# Designing a nanobody against UPF0235 protein AUJ46_00535

A phenylalanine on a helix, right beside a glutamate, marks this site on UPF0235 protein AUJ46_00535 from Candidatus Peregrinibacteria. The binder is a 122-residue nanobody. All structures and binding effects here are predicted, and none are measured.

Target sequence: MSPFRERLARKGSLSFTVRVHPGAKRTAIKGVMADETVKIDIAAAPEDGRANTELMRFLSREFSVPLSHVSIARGQNTRTKVIRLAM

Starting nanobody: QVQLVESGGGSAQPGGSLRLSCAVSGSTLSISSVGWFRQAPGKQRELVARIRVADGRTNYADSVKGRFTISRDNGWNTVYLQSNSLKPEDSAVYYCNVMEFDFERGTLRLYWGQGTQVTVSS

Backbone model:
Amino acid sequence: MSPFRERLARKGSLSFTVRVHPGAKRTAIKGVMADETVKIDIAAAPEDGRANTELMRFLSREFSVPLSHVSIARGQNTRTKVIRLAM
Amino acid sequence: QVQLVESGGGSAQPGGSLRLSCAVSGSTLSISSVGWFRQAPGKQRELVARIRVADGRTNYADSVKGRFTISRDNGWNTVYLQSNSLKPEDSAVYYCNVMEFDFERGTLRLYWGQGTQVTVSS
Repeated sequence: MSPFRERLARKGSLSFTVRVHPGAKRTAIKGVMADETVKIDIAAAPEDGRANTELMRFLSREFSVPLSHVSIARGQNTRTKVIRLAM
Repeated sequence: QVQLVESGGGSAQPGGSLRLSCAVSGSTLSISSVGWFRQAPGKQRELVARIRVADGRTNYADSVKGRFTISRDNGWNTVYLQSNSLKPEDSAVYYCNVMEFDFERGTLRLYWGQGTQVTVSS
């Protein structure tokens, strides 16, 4: 278990805000808004939860946590979303 | 807390090069990435280049791929951006950035330097 995952298990959860842009050529962090919201391009269409699935897979890879520990706490159907990482 | 100090900005001709440096100080083991963003007047800060600390993987904006190279020293005390084949559209304030997980507050925190101006003549 990585040091990050050990700390996450002890501390409970992390939450942060992202702004997503679906339909991009590749999934990547692109920038930061003035309020420090992280902007992420998503290589998936917005329909039928596809962009949300790709977003969660991307964050799972970025932070080396199981996909089941990544969720969208708020903004399921909007471009601005609150992400939760929890064990 | 993390402190970041950029250097190496300045003026260049099109096709020229600049090497930016970022001194990273402060104590934390929760750093997720170190990198460079830039901001032109009237625009938001956009990613230029980023290194993930856990595995060393890099990520570049499409507009700089093949021209810019991010690197760091072994101790992550200094992060560099070698900026080659500069174009007028590269003109911006360049910011060193750290993304860090703040487990006490339960959030992702972003740290920034004061910025260094890069100006490429048109």

Numbering runs sequentially along each chain, with no antibody scheme. Every substitution is made in the binder, on the running best, which changes only when a candidate beats it.

## 1. L110I

Leu110 in CDR3 rests against target Val32. This substitution is predicted to weaken affinity. Ile110 touches target Val32 and Glu36, but binder Arg45 and Trp112 lose their respective hydrogen bonds to those residues. Branching closer to the backbone may nudge these neighbors out of place.

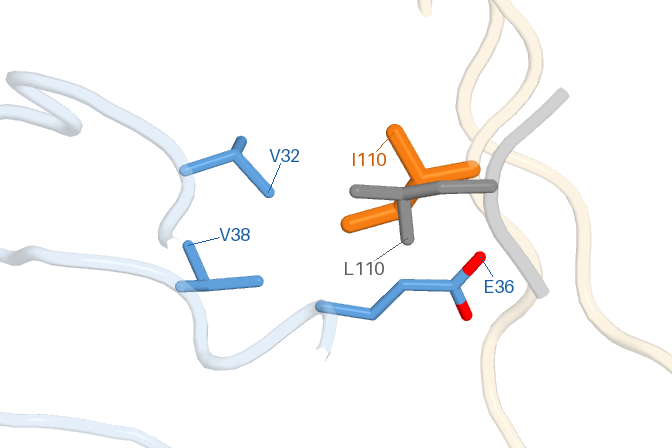
L110I near target Val32, Glu36 and Val38, with the old side chain gray, the new one orange and target residues blue. Dashes in these pictures mark polar contacts in a single prediction; the description keeps to bonds found in a majority of the models.

## 2. F101N

Phe101 in CDR3 sits among target Phe4, Leu14, Phe63 and Leu85. The change sharply decreases predicted affinity, and no reliable complex emerges. A small polar amide is probably a poor partner for this hydrophobic cluster.

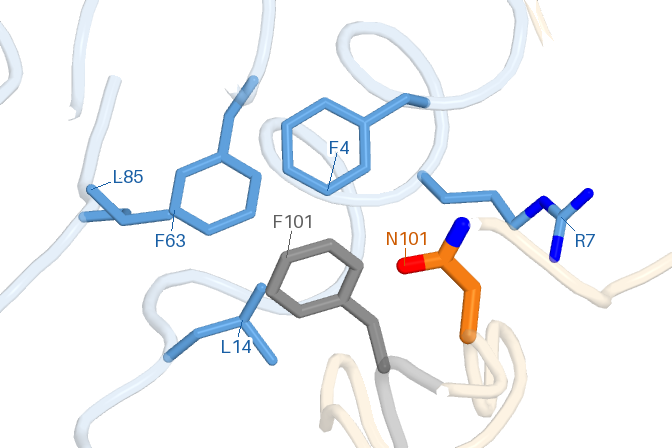
F101N, placed on the earlier design's pose, with target Phe4, Leu14, Phe63 and Leu85.

## 3. L29D

Leu29 in CDR1 only grazes target Arg7. With L29D, the binder likely ranks alongside the running best. Asp29 stays just as peripheral, forming no salt bridge despite the opposite charges. Binder Arg50 picks up target Ile29, to no evident benefit.

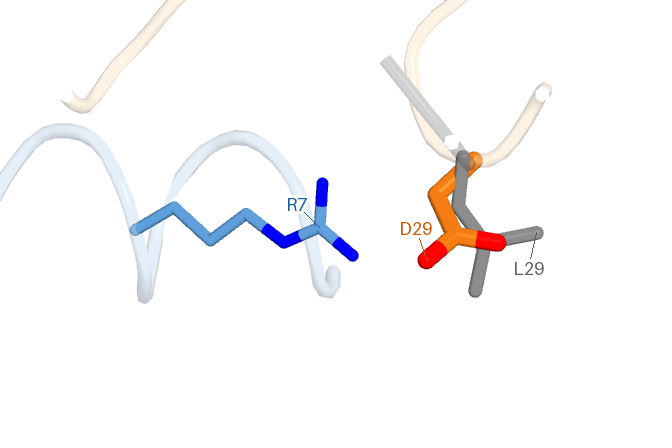
L29D beside target Arg7.

## 4. L110D

Leu110 covers target Val32. With aspartate here, binding is expected to fall steeply, and the model cannot settle on a pose. Burying a carboxylate against valine would cost hydration, and nearby target Glu36 could repel it.

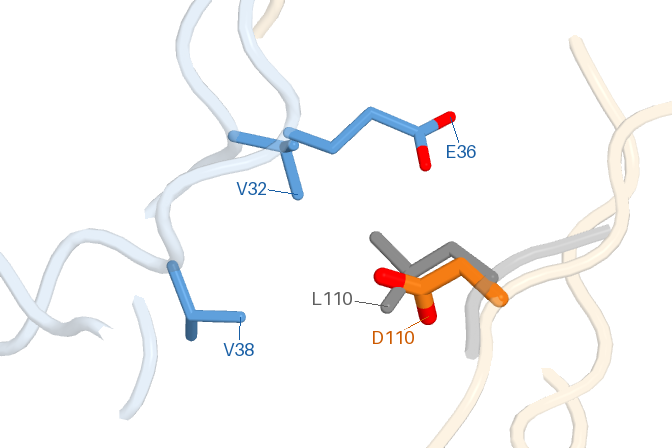
L110D, placed on the earlier design's pose, with target Val32, Glu36 and Val38.

## 5. L108A

Leu108 in CDR3 leans on target Phe16. With alanine, the binder's modelled hold loosens drastically, leaving no trustworthy pose. A methyl group probably cannot reach the surface that leucine covers.

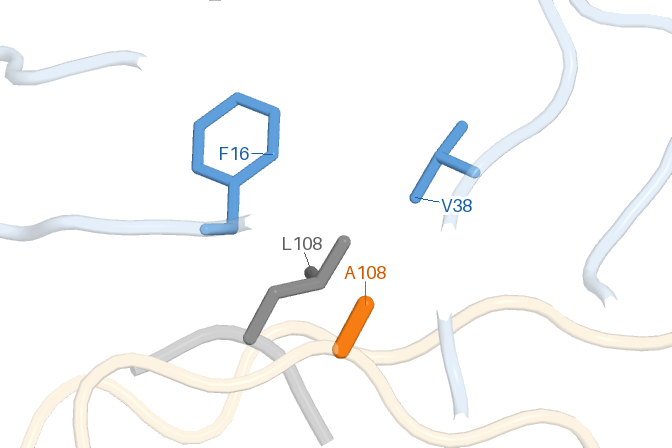
L108A with target Phe16 and Val38.

## 6. R50V

Arg50 in CDR2 forms a salt bridge with target Glu62. The variant's predicted binding is far worse, and its placement is uncertain. Valine has neither the charge nor the reach for that pairing, and binder Arg52, which also pairs with this glutamate, apparently cannot compensate.

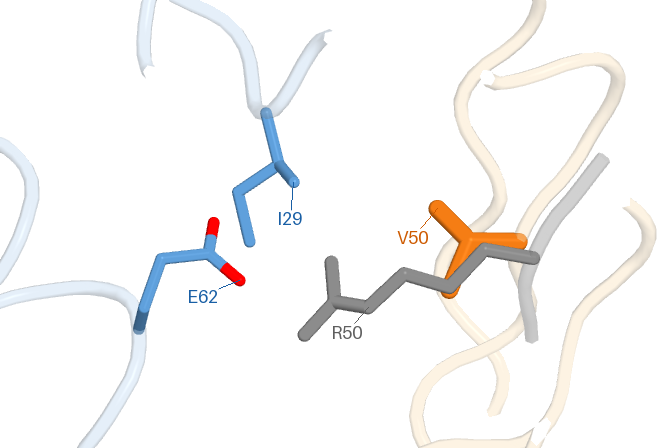
R50V with target Ile29 and Glu62.

## 7. S32N

Ser32 in CDR1 makes only slight contact with target Phe63. This substitution improves predicted affinity and joins the running best. Asn32 nestles against target Phe63 and hydrogen-bonds to its backbone. Either interaction could explain the gain.

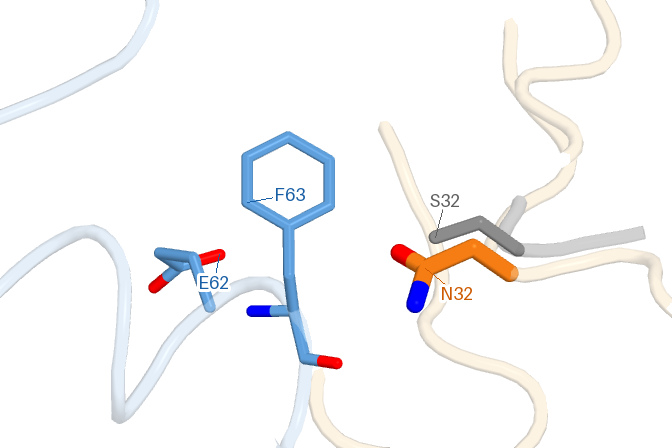
S32N with target Glu62 and Phe63.

## 8. M99F

Met99 in CDR3 lies against target Phe63. The change increases predicted affinity and is carried forward. Phe99 touches target Ile29 as well as Phe63, so a broad, rigid ring probably fills this hydrophobic space better.

The surroundings shift too. Binder Val24, Leu29 and Ile31 meet target Pro3, Glu6 and Phe4, respectively. Binder Ser30 loses its hydrogen bond to target Arg7, and binder Phe101 leaves target Phe4 and Leu85.

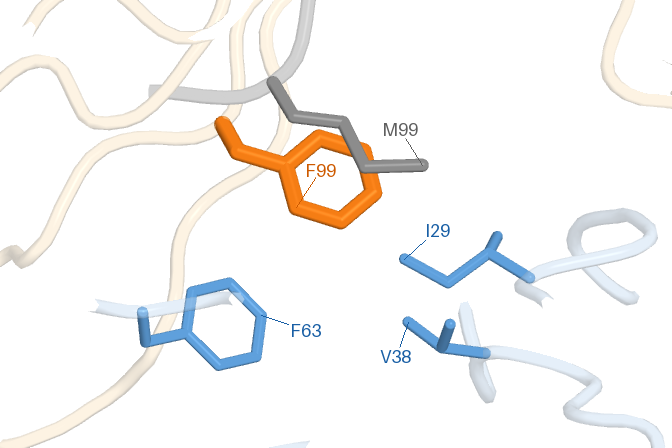
M99F with target Ile29, Val38 and Phe63.

## 9. G26Y

Gly26 in CDR1 just brushes target Pro3. With G26Y, the binder likely ranks level with the running best. Tyr26 reaches target Phe4, but binder Val24 leaves target Pro3, and the hydrogen bonds from binder Tyr60 and Gly75 to target Arg26 and Ser2 disappear. Gains and losses may cancel.

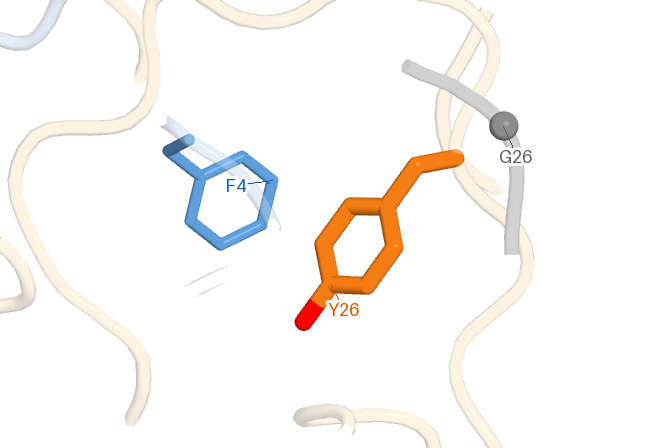
G26Y beside target Phe4.

## 10. N32A

In the running best, Asn32 contacts target Phe63 and now hydrogen-bonds to the backbone of target Glu62. With alanine, binding is expected to stay about level, so asparagine remains. Ala32 still touches target Phe63, while binder Leu29 and Phe99 lose target Glu6 and Ile29. The hydrogen bond looks dispensable in this background. Packing against the ring, which serine hardly does, may matter more.

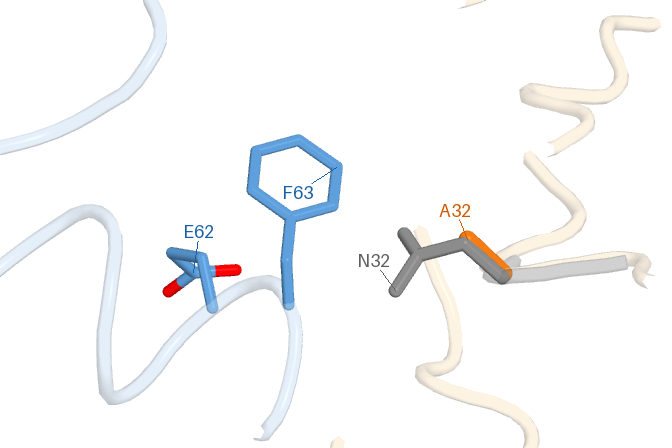
N32A with target Glu62 and Phe63.

## 11. L29P

Leu29 now lies against target Glu6 and Arg10. With proline, the predicted grip is about the same. Pro29 has no lasting target contact, and binder Asn32 loses its hydrogen bond to target Glu62. Since aspartate is also tolerated, position 29 seems to contribute little.

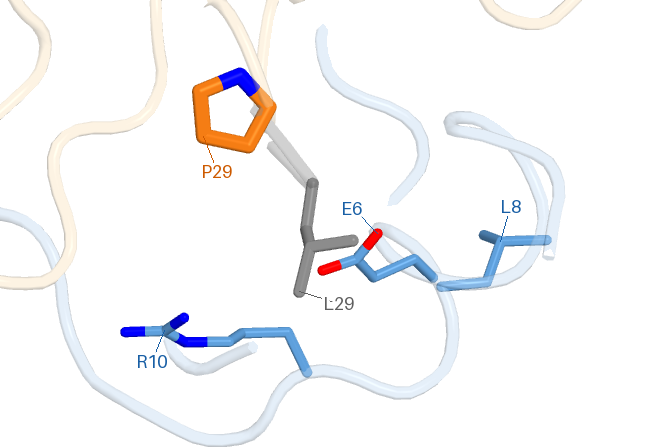
L29P with target Glu6, Leu8 and Arg10.

## 12. L108G

Leu108 now spans target Phe16 and Phe63. Computed binding is far worse for this variant, with no dependable pose. Removing the side chain probably leaves a gap, as with alanine, and glycine may also make the loop floppier.

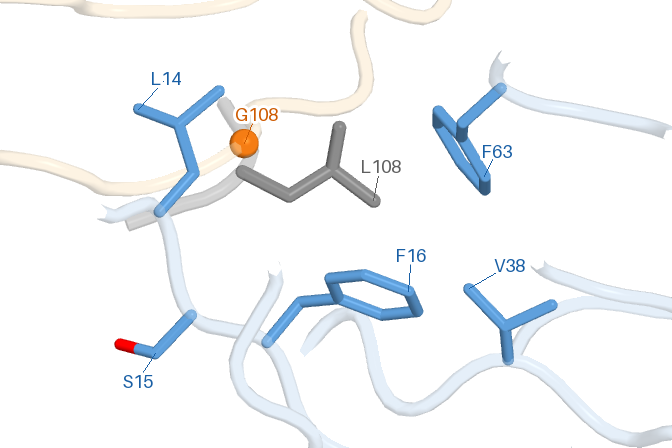
L108G with target Leu14, Phe16, Val38 and Phe63.

## 13. L108V

This candidate also replaces the leucine against target Phe16 and Phe63. It weakens predicted affinity, though less severely than alanine or glycine. Val108 keeps both rings and adds target Leu14, and binder Phe99 gains target Val38. However, binder Val24, Leu29 and Arg50 lose packing with target Pro3, Glu6 and Glu62. The shorter side chain may fit only if the binder shifts.

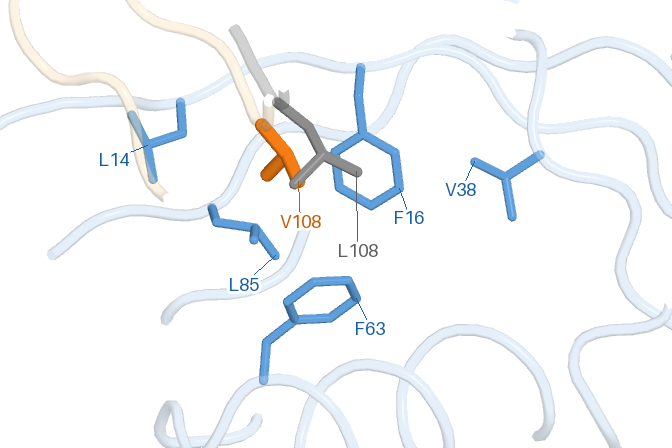
L108V with target Leu14, Phe16 and Phe63.

## 14. F101Y

Phe101 now contacts target Leu14, Phe63 and Met87. The change leaves predicted affinity essentially unaltered. Tyr101 trades target Met87 for Leu8, while binder Val24 and Gly75 lose their contacts near the target's N-terminus. The retained ring probably does the same hydrophobic job, with no evident help from the hydroxyl.

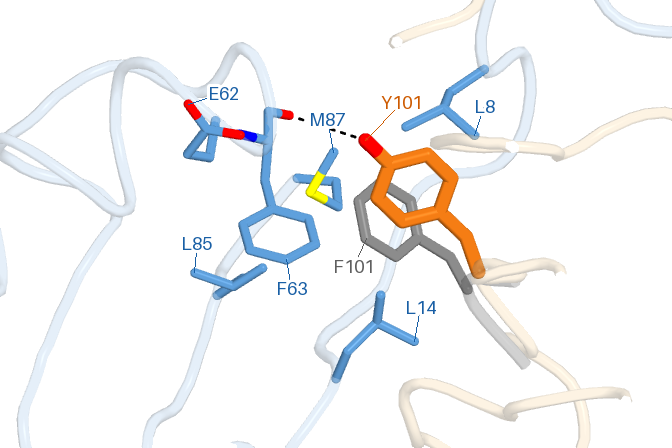
F101Y with target Leu8, Leu14, Phe63 and Met87.

## 15. L108F

Here phenylalanine replaces the leucine that meets target Phe16 and Phe63. With L108F, the binder likely ranks far below the running best, and no convincing complex forms. The ring may be too bulky. Given that smaller residues also fare worse, this spot appears to select for shape as well as hydrophobicity.

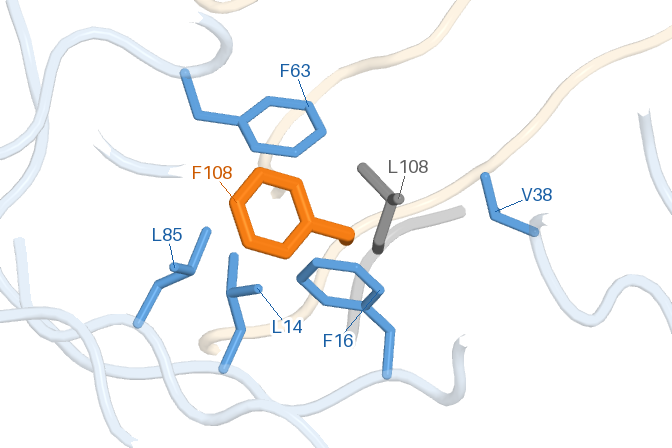
L108F, placed on the earlier design's pose, with target Leu14, Phe16 and Phe63.

## 16. F101L

Phe101 sits against target Leu14, Phe63 and Met87. With leucine, binding is expected to increase, and this becomes the running best. Leu101 keeps target Leu14 and Phe63. Binder Phe99 gains target Val38 and binder Phe103 gains target Ser13, while binder Val24, Leu29 and Ile31 lose their packing near the target's N-terminus. A compact side chain that stays hydrophobic, unlike asparagine, may let CDR3 settle more snugly.

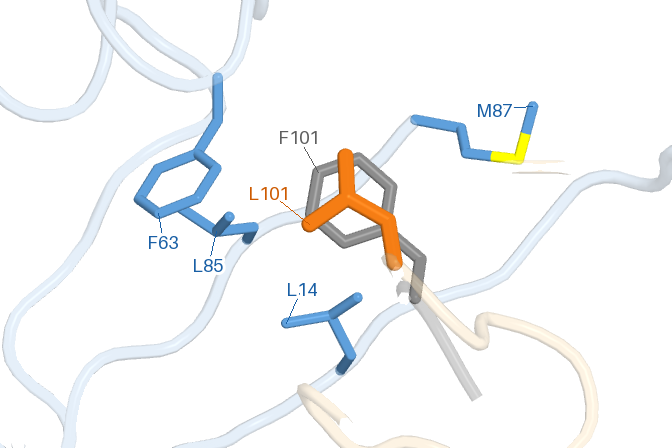
F101L with target Leu14, Phe63, Leu85 and Met87.

## What this target wants

The best design overall is S32N/M99F/F101L. It has a confidently modelled interface and is predicted to bind far better than the starting nanobody.

Final sequence: QVQLVESGGGSAQPGGSLRLSCAVSGSTLSINSVGWFRQAPGKQRELVARIRVADGRTNYADSVKGRFTISRDNGWNTVYLQSNSLKPEDSAVYYCNVFELDFERGTLRLYWGQGTQVTVSS

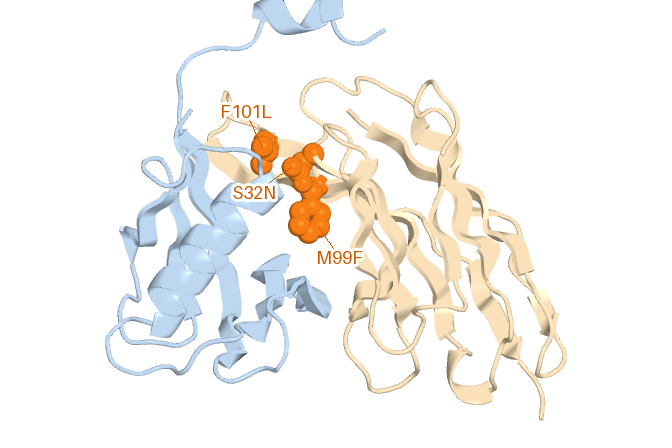
The final complex, with the target pale blue, the binder pale orange and side chains that differ from the start as orange spheres.

The predictions favor a closely fitted hydrophobic CDR3 around target Phe63. In the binder, that means phenylalanine at 99, leucine at 101 (where aromatics also serve), leucine at 108 against target Phe16, and leucine at 110 against target Val32. They also favor Arg50 paired with target Glu62, and a small residue at 32, asparagine or alanine, touching target Phe63.

Backbone hydrogen bonds from binder Arg45, Leu47 and Gly106 to target Val32, Lys30 and Ser15 appear in both the starting and final models, though those binder positions are never varied. Binder positions 26 and 29 look tolerant but offer no predicted gain.

The predictions argue against asparagine at 101, aspartate or isoleucine at 110, giving up the arginine at 50, and either shrinking or enlarging Leu108.